Mutating a nanobody against an actinomycete RidA family protein

The starting design is a nanobody that sits on a largely helical face of a RidA family protein from Actinomycetes, using both its CDR loops and its framework.

Target: MLGRVTIERSNPPALHATPGYHHVTKIRADELVMLAGQCPLQPSGELAKGGLTGQTEQVIQNILVALDAAGATPTDVVRTVIYVASPVREQLSAVWTQLNESPLAPAFTSASTLLGVAQLGFPGQLVEIDVTAAL

Starting nanobody: QVQLQESGGGLVQPGGSLRLSCAASGSTISINVVGWYRQAPGKQRELVAAISRLGYTFYADSVKGRFTISRDNAKNTVYLQMNSLKPEDTAVYYCTAWDREEVEEYWGQGTQVTVSS

This is the structural model for those sequences.
């Protein structure tokens, strides 16, 4: 592999245990890849069906497509922010679990933030994810 | 600590089929996501298909309906069944595996697939 990137993930022992992400992601890289917030829209522009679960599946697919187009793999992801339009903590946990059971799972070992929000930008939108990768 | 061995590549005529295998050995207990990438000469590497530990899959649009990824966890082996092959599928195919606990990505050395009359 000809990569010149280093990505160091660590959990200082003085910080709490996490459910899979690392507290610190430190990088040395030539390029940052910033994705626009990925929304649960199909290529047609139609909102994915199936509620939060179906929308999360669509966002996972969209992120995998966008990363690949930029020449990145999920393991190159160094930062995520996960927005869920829900006041119900259990729905946030369900999204986290779904992400970590998917082919995008490596992305969520880096520094990650999971938030409940009142609204997202598209009508009916329940989830959006910001992703930054380093090459 | 993990080694990936691809097999099943070769020369095939358009419309033909191949089945690639990726066998993992070593410290494999926490291998989660396995994927197939391909790279043709002078082209960017691209993700072809991936499968998570629980069987969730991803396929690139260029291969949907023609390729199927599957995994046999008992054998630590992932397969890529490639049907209706086209000259555009000609590439070196690399298996990748991601270890959740070690937070490490492993790559095989690649297997050549050539689709030509």
């Amino acid at each position: 592999m000809l990569g010149r990137v280093t990505i160091e993930r660590s959990n200082p022992p003085a910080l709490h245990a996490t459910p899979g992400y690392h507290h610190v992601t430190k990088i040395r890289a030539d390029e940052l890849v910033m994705l626009a917030g990925q929304c649960p829209l199909q290529p047609s522009g139609e909102l994915a069906k199936g509620g939060l679960t179906g929308q999360t599946e669509q966002v996972i697919q969209n992120i995998l497509v966008a990363l690949d187009a930029a020449g990145a793999t999920p393991t190159d992801v160094v930062r995520t922010v996960i927005y869920v339009a829900s006041p119900v903590r259990e729905q946030l946990s369900a999204v986290w679990t779904q992400l970590n059971e998917s082919p995008l799972a490596p992305a969520f070992t880096s520094a990650s933030t999971l938030l409940g929000v009142a609204q997202l930008g598209f009508p009916g939108q329940l989830v959006e994810i910001d992703v930054t990768a380093a090459l | 600590q993990v080694q990936l061995q691809e097999s099943g590549g070769g020369l095939v005529q358009p419309g033909g089929s191949l089945r690639l295998s990726c066998a993992a050995s070593g410290s494999t207990i926490s291998i989660n996501v396995v994927g197939w990438y391909r790279q043709a000469p002078g082209k960017q590497r691209e993700l072809v298909a991936a499968i998570s530990r629980l069987g969730y899959t991803f396929y690139a649009d260029s291969v949907k309906g023609r390729f199927t990824i599957s995994r046999d966890n008992a054998k630590n082996t992932v397969y890529l069944q490639m049907n209706s092959l086209k000259p555009e599928d000609t590439a070196v195919y690399y298996c990748t595996a991601w270890d959740r606990e070690e937070v490490e990505e492993y790559w095989g050395q690649g297997t050549q697939v050539t689709v030509s009359s």

Numbering is sequential along each chain, with no antibody scheme. Binder Val33, Ala50, Ser52 and Phe58 gather around target Pro103, CDR3 reaches target Thr75, Pro106 and Thr109, and framework Gln44 and Leu47 hydrogen-bond to target Asp68. All structures and outcomes here are model predictions, untested by experiment. Each candidate mutates the baseline, meaning the best nanobody so far, and is compared with it.

The first candidate combines p.Tyr56Glu and p.Arg100Gly. In CDR2, Tyr56 rests against target Glu101 and Ser102, while Arg100 in CDR3 hydrogen-bonds to target Asn100. Predicted binding is much weaker, and no reliable pose emerges. Repulsion from target Glu101 and the loss of arginine's hydrogen bonds could both contribute.

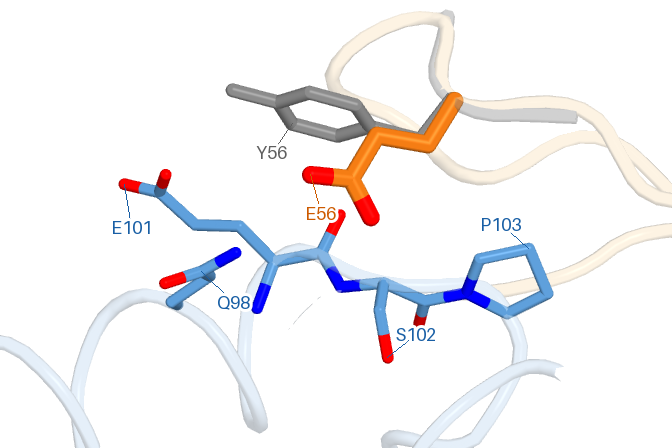
p.Tyr56Glu overlaid on the earlier pose, with the old side chain gray, the new one orange, and target Gln98, Glu101, Ser102 and Pro103 blue. Only one of the repeated predictions is pictured each time, with dashes for its possible hydrogen bonds; the discussion ignores those that don't recur across predictions.

Next, p.Tyr56Ser replaces the same ring, alongside p.Glu104Arg at a CDR3 position without steady target contact. Predicted binding is stronger, and this becomes the baseline. Ser56 only grazes target Glu57 and Glu101 through Pro103, and Arg104 finds no lasting partner. Less bulk or a better overall charge near this acidic surface may help, but the contacts do not settle it.

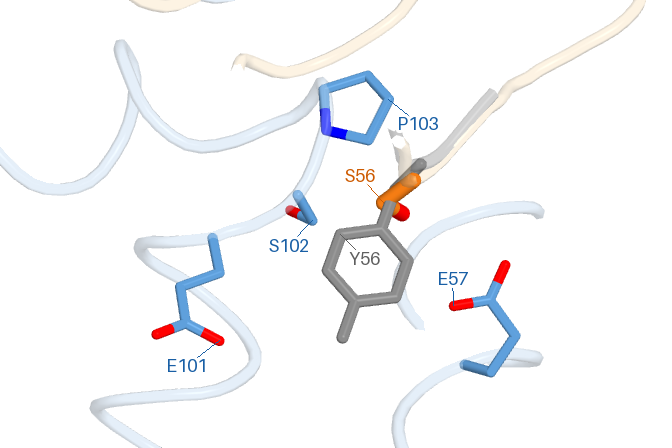
p.Tyr56Ser beside target Glu57, Glu101, Ser102 and Pro103.

The mutation p.Arg100Leu changes an arginine that now only brushes target Asn100. The result is far weaker predicted binding, with no dependable pose. Leucine may suit this polar edge poorly, though so faint a contact hardly explains the drop.

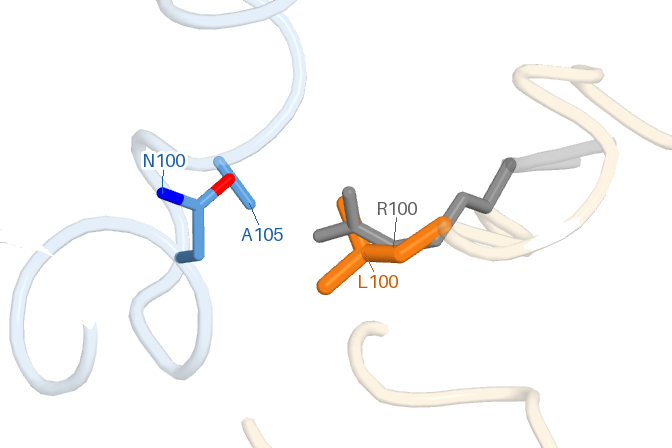
p.Arg100Leu near target Asn100 and Ala105.

Another candidate pairs p.Phe58Asp with p.Val103Ile. Phe58 in CDR2 lies against target Gln61, Leu64, Val65 and Pro103, and Val103 in CDR3 against target Arg9 and Thr109. Binding is predicted to be much weaker, and the nanobody cannot be placed with confidence. A charge on a largely hydrophobic patch is the likelier cause, although neither mutation is isolated.

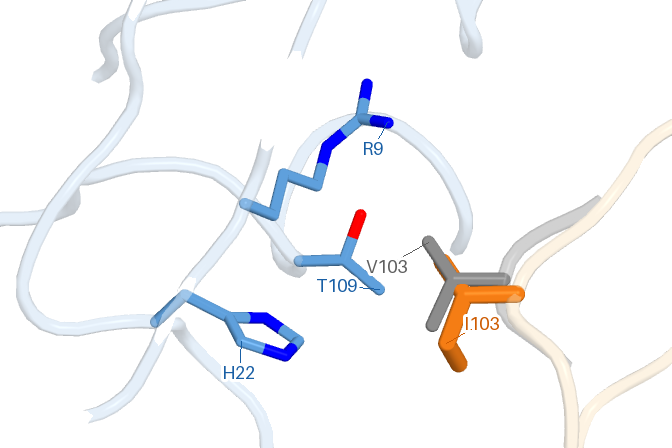
p.Val103Ile overlaid on the earlier pose, with target Arg9, His22 and Thr109.

In CDR3, p.Trp98Phe shrinks a ring touching target Thr75, Ala105, Pro106 and Thr109. Predicted binding strengthens, so the mutation is kept. Phe98 retains these contacts except Ala105, and binder Glu105 gains packing and a hydrogen bond with target Thr73. The smaller ring may let the loop settle more snugly.

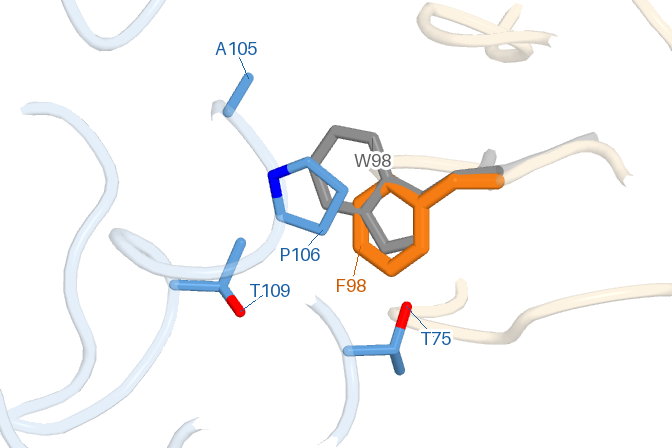
p.Trp98Phe among target Thr75, Ala105, Pro106 and Thr109.

In CDR1, p.Asn32Lys lengthens a residue that skims target Asn100 and Ala105. Predicted binding comes out much weaker. Lys32 does form a salt bridge with target Glu101, so the contacts leave the loss unexplained.

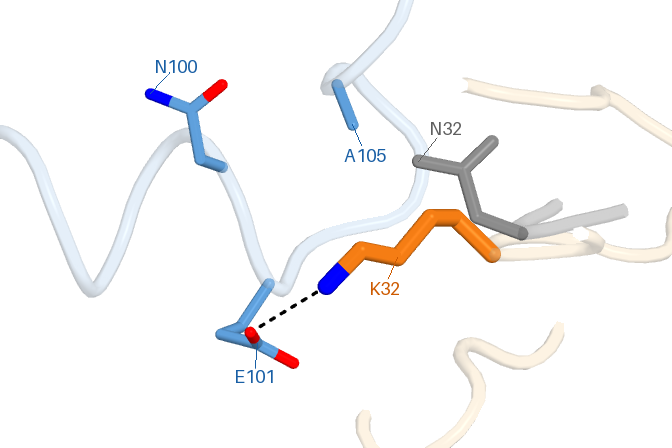
p.Asn32Lys with target Asn100, Glu101 and Ala105.

Then come p.Ser56Asn and p.Phe98Leu, changing the serine's light contact around target Glu101 and the ring on target Thr75, Pro106 and Thr109. Predicted binding is weaker. Asn56 hydrogen-bonds to the backbone of target Glu101, but Leu98 trades target Thr109 for Pro74. Binder Ala50 and Glu105 lose packing, and the latter approaches the like-charged target Asp76. These costs may outweigh the new bond.

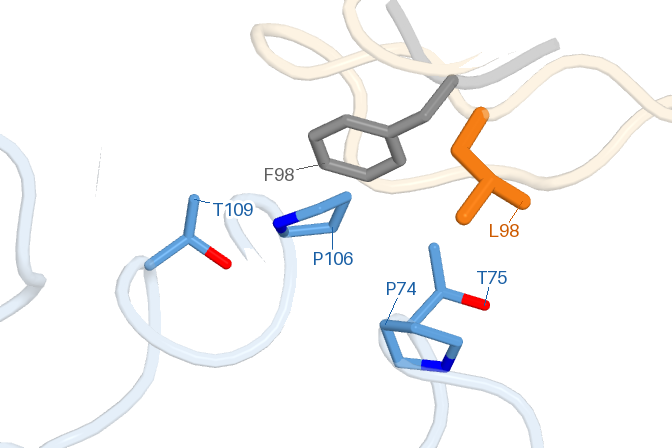
p.Phe98Leu against target Pro74, Thr75, Pro106 and Thr109.

The pair p.Phe98Trp and p.Val103Phe enlarges two residues that both touch target Thr109. This gives much weaker predicted binding. Trp98 keeps the same partners, Phe103 exchanges target Arg9 for His22, and binder Glu105 loses target Thr73. That fits the idea that bulk here stops CDR3 from settling.

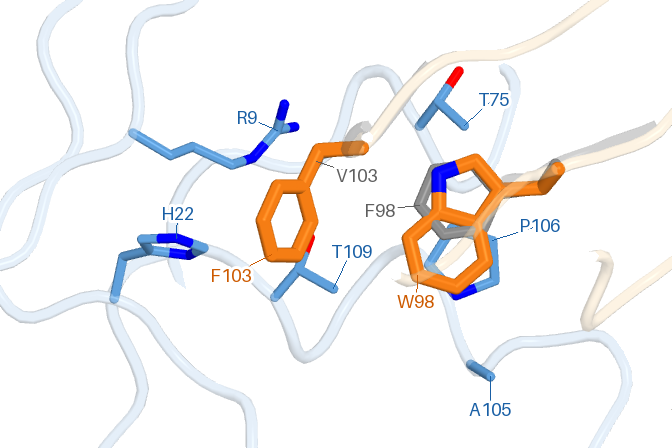
p.Phe98Trp and p.Val103Phe with target Arg9, His22, Thr75, Pro106 and Thr109.

With p.Ala50Ser, a CDR2 methyl group against target Pro103 acquires a hydroxyl. Predicted binding weakens sharply. Ser50 still meets the proline, while binder Glu105 loses its packing against target Thr73. Holding a hydroxyl against a nonpolar ring is plausibly costly.

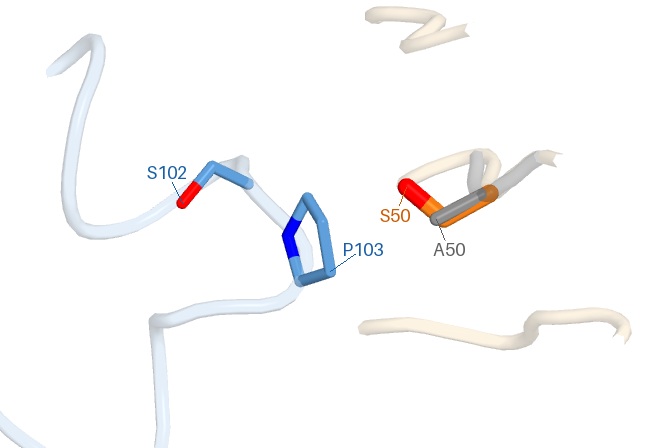
p.Ala50Ser by target Ser102 and Pro103, with the old binder overlaid on the new pose.

The next candidate carries p.Leu54Arg, p.Phe58Leu and p.Phe98Trp. Leu54 in CDR2 leans on target Glu101, while the rings cover the patches around target Leu64 and Pro106. Predicted binding is far weaker, without a trustworthy pose. Disturbing both aromatic contacts may be responsible, but the arginine's share is unknown.

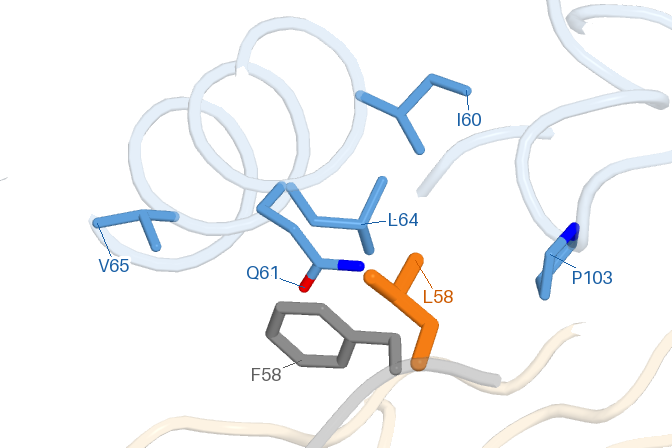
p.Phe58Leu with target Ile60, Gln61, Leu64, Val65 and Pro103.

Now take p.Ser52Tyr, p.Ser56Met and p.Val103Gln. Ser52 hydrogen-bonds to the backbone of target Glu101, Ser56 grazes the same stretch, and Val103 touches target Arg9 and Thr109. Much weaker binding is predicted, and the placement is uncertain. Tyrosine probably cannot fit where serine approaches the backbone, though any of the three could matter.

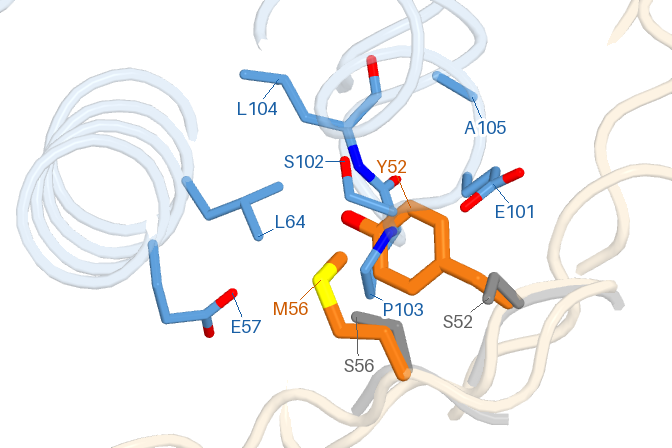
p.Ser52Tyr and p.Ser56Met overlaid on the earlier pose, near target Glu57 and Glu101 through Ala105.

Together, p.Ser52Ala and p.Leu54His replace that hydrogen-bonding serine and the leucine on target Glu101. Predicted binding is about the same, and the baseline stays. Ala52 nestles against target Ser102 and Pro103, and His54 still meets target Glu101. Small size may matter more at binder position 52 than the hydrogen bond.

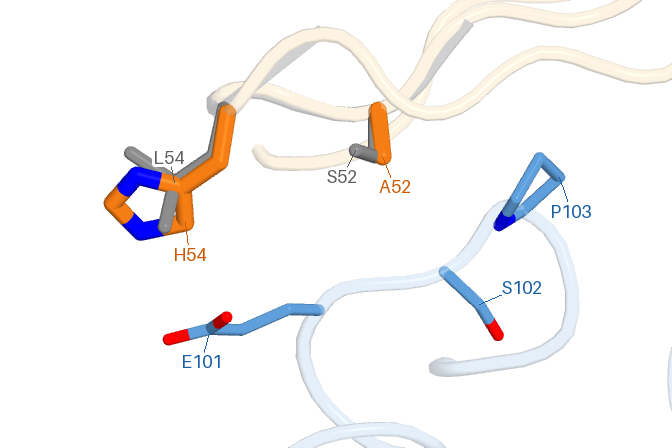
p.Ser52Ala and p.Leu54His beside target Glu101, Ser102 and Pro103.

Another combination is p.Ala50Ile, p.Ser52Lys and p.Arg100Ser. The first two sites face target Glu101 through Pro103, while Arg100 has no steady partner in this baseline. Predicted binding is much weaker, with no convincing pose. Crowding at the two small CDR2 positions is a reasonable guess.

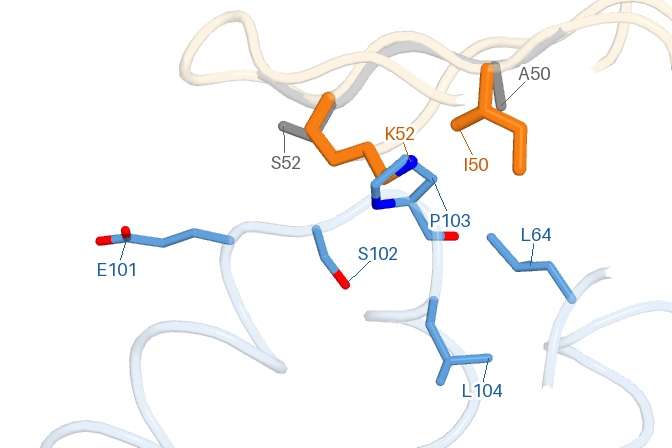
p.Ser52Lys and p.Ala50Ile overlaid on the earlier pose, with target Leu64 and Glu101 through Leu104.

A further candidate joins p.Asn32Lys, p.Arg53Ser and p.Leu54Ala. Asn32 skims target Asn100 and Ala105, Arg53 in CDR2 has no steady contact, and Leu54 touches target Glu101. Predicted binding is stronger, and all three enter the baseline. Lys32 makes only asparagine's glancing contacts, Ser53 stays free, and Ala54 still meets target Glu101. Binder Arg100 now rests on target Gly20 and hydrogen-bonds to its backbone. Since the lysine alone is harmful, trimming CDR2 may change how it is accommodated.

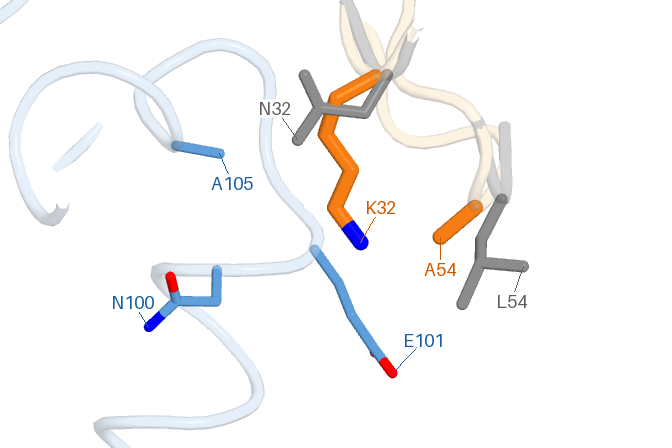
p.Leu54Ala and p.Asn32Lys near target Asn100, Glu101 and Ala105.

The mutations p.Phe58Leu and p.Phe98Tyr alter the rings over target Leu64 and Val65 and over target Thr75, Pro106 and Thr109. Predicted binding ends up far weaker. Leu58 swaps target Val65 for Ile60, and Tyr98 keeps only target Pro106. Binder Tyr59 gains a backbone hydrogen bond to target Gln61, but binder Val33, Leu47 and Val103 each lose packing, suggesting a shifted interface.

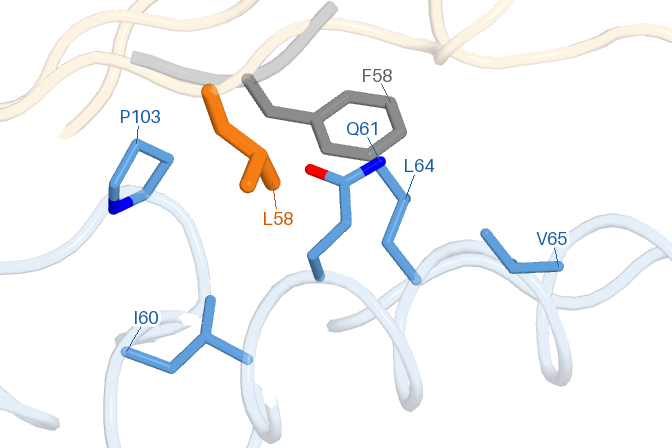
p.Phe58Leu among target Ile60, Gln61, Leu64, Val65 and Pro103.

On its own, p.Arg100Asn shortens the residue reaching target Gly20 and Thr109. Predicted binding is essentially unchanged, so the baseline holds. The new asparagine just brushes target Thr109, while binder Glu105 gains a hydrogen bond to target Thr75, which may compensate.

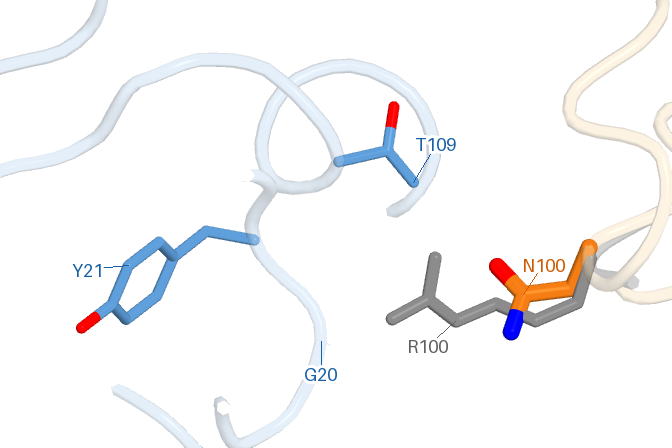
p.Arg100Asn with target Gly20, Tyr21 and Thr109.

The same p.Arg100Asn is also paired with p.Thr57Ser, at a CDR2 site lightly touching target Glu57 and Pro103. Predicted binding again holds level, and neither is kept. Ser57 preserves those faint contacts and the asparagine grazes target Thr109, so threonine's methyl group appears to add little.

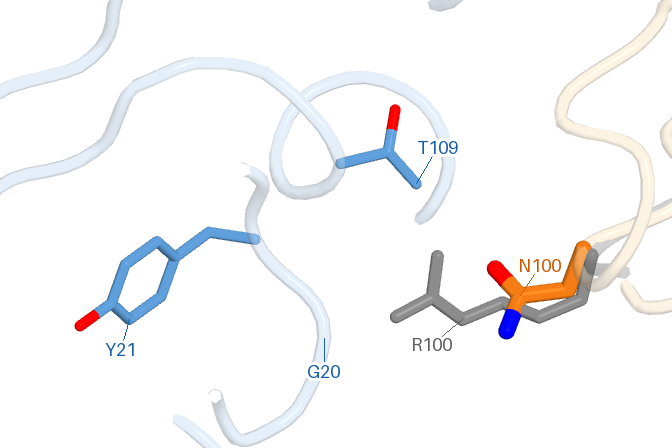
p.Arg100Asn in the paired candidate, near target Gly20, Tyr21 and Thr109.

The best design carries p.Asn32Lys, p.Arg53Ser, p.Leu54Ala, p.Tyr56Ser, p.Trp98Phe and p.Glu104Arg. Its predicted binding is much stronger than the starting design's, and its interface is modelled with confidence.

Final nanobody: QVQLQESGGGLVQPGGSLRLSCAASGSTISIKVVGWYRQAPGKQRELVAAISSAGSTFYADSVKGRFTISRDNAKNTVYLQMNSLKPEDTAVYYCTAFDREEVREYWGQGTQVTVSS

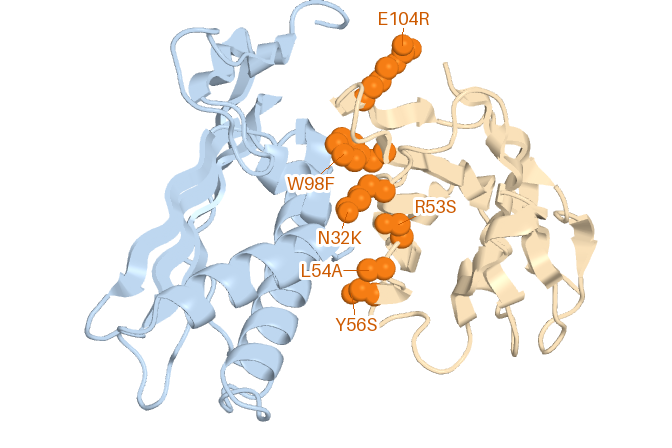
The final complex, with the target pale blue, the binder pale orange and the side chains that differ from the start as orange spheres.

For this target, the predictions favor phenylalanine at binder position 58, over target Leu64, Val65 and Pro103, and at binder position 98, over target Thr75, Pro106 and Thr109. Only the preference for Phe98 over tryptophan is shown in isolation. Near target Pro103 they favor small binder residues: alanine at 50, serine or alanine at 52, and serine at 56. Binder Val103 against target Arg9 and Thr109, and binder Glu105 bonded to target Thr73, support the interface, along with the unvaried binder Val33, Tyr37, Gln44 and Leu47. Binder position 100 accepts arginine or asparagine.

On the binder, the predictions argue against a hydroxyl at 50, leucine at 100, and Lys32 without the accompanying CDR2 changes. Combinations that add bulk at 50, 52 or 103, or replace either phenylalanine, also fare poorly. Keeping the close fit appears to count for more than adding a salt bridge or hydrogen bond.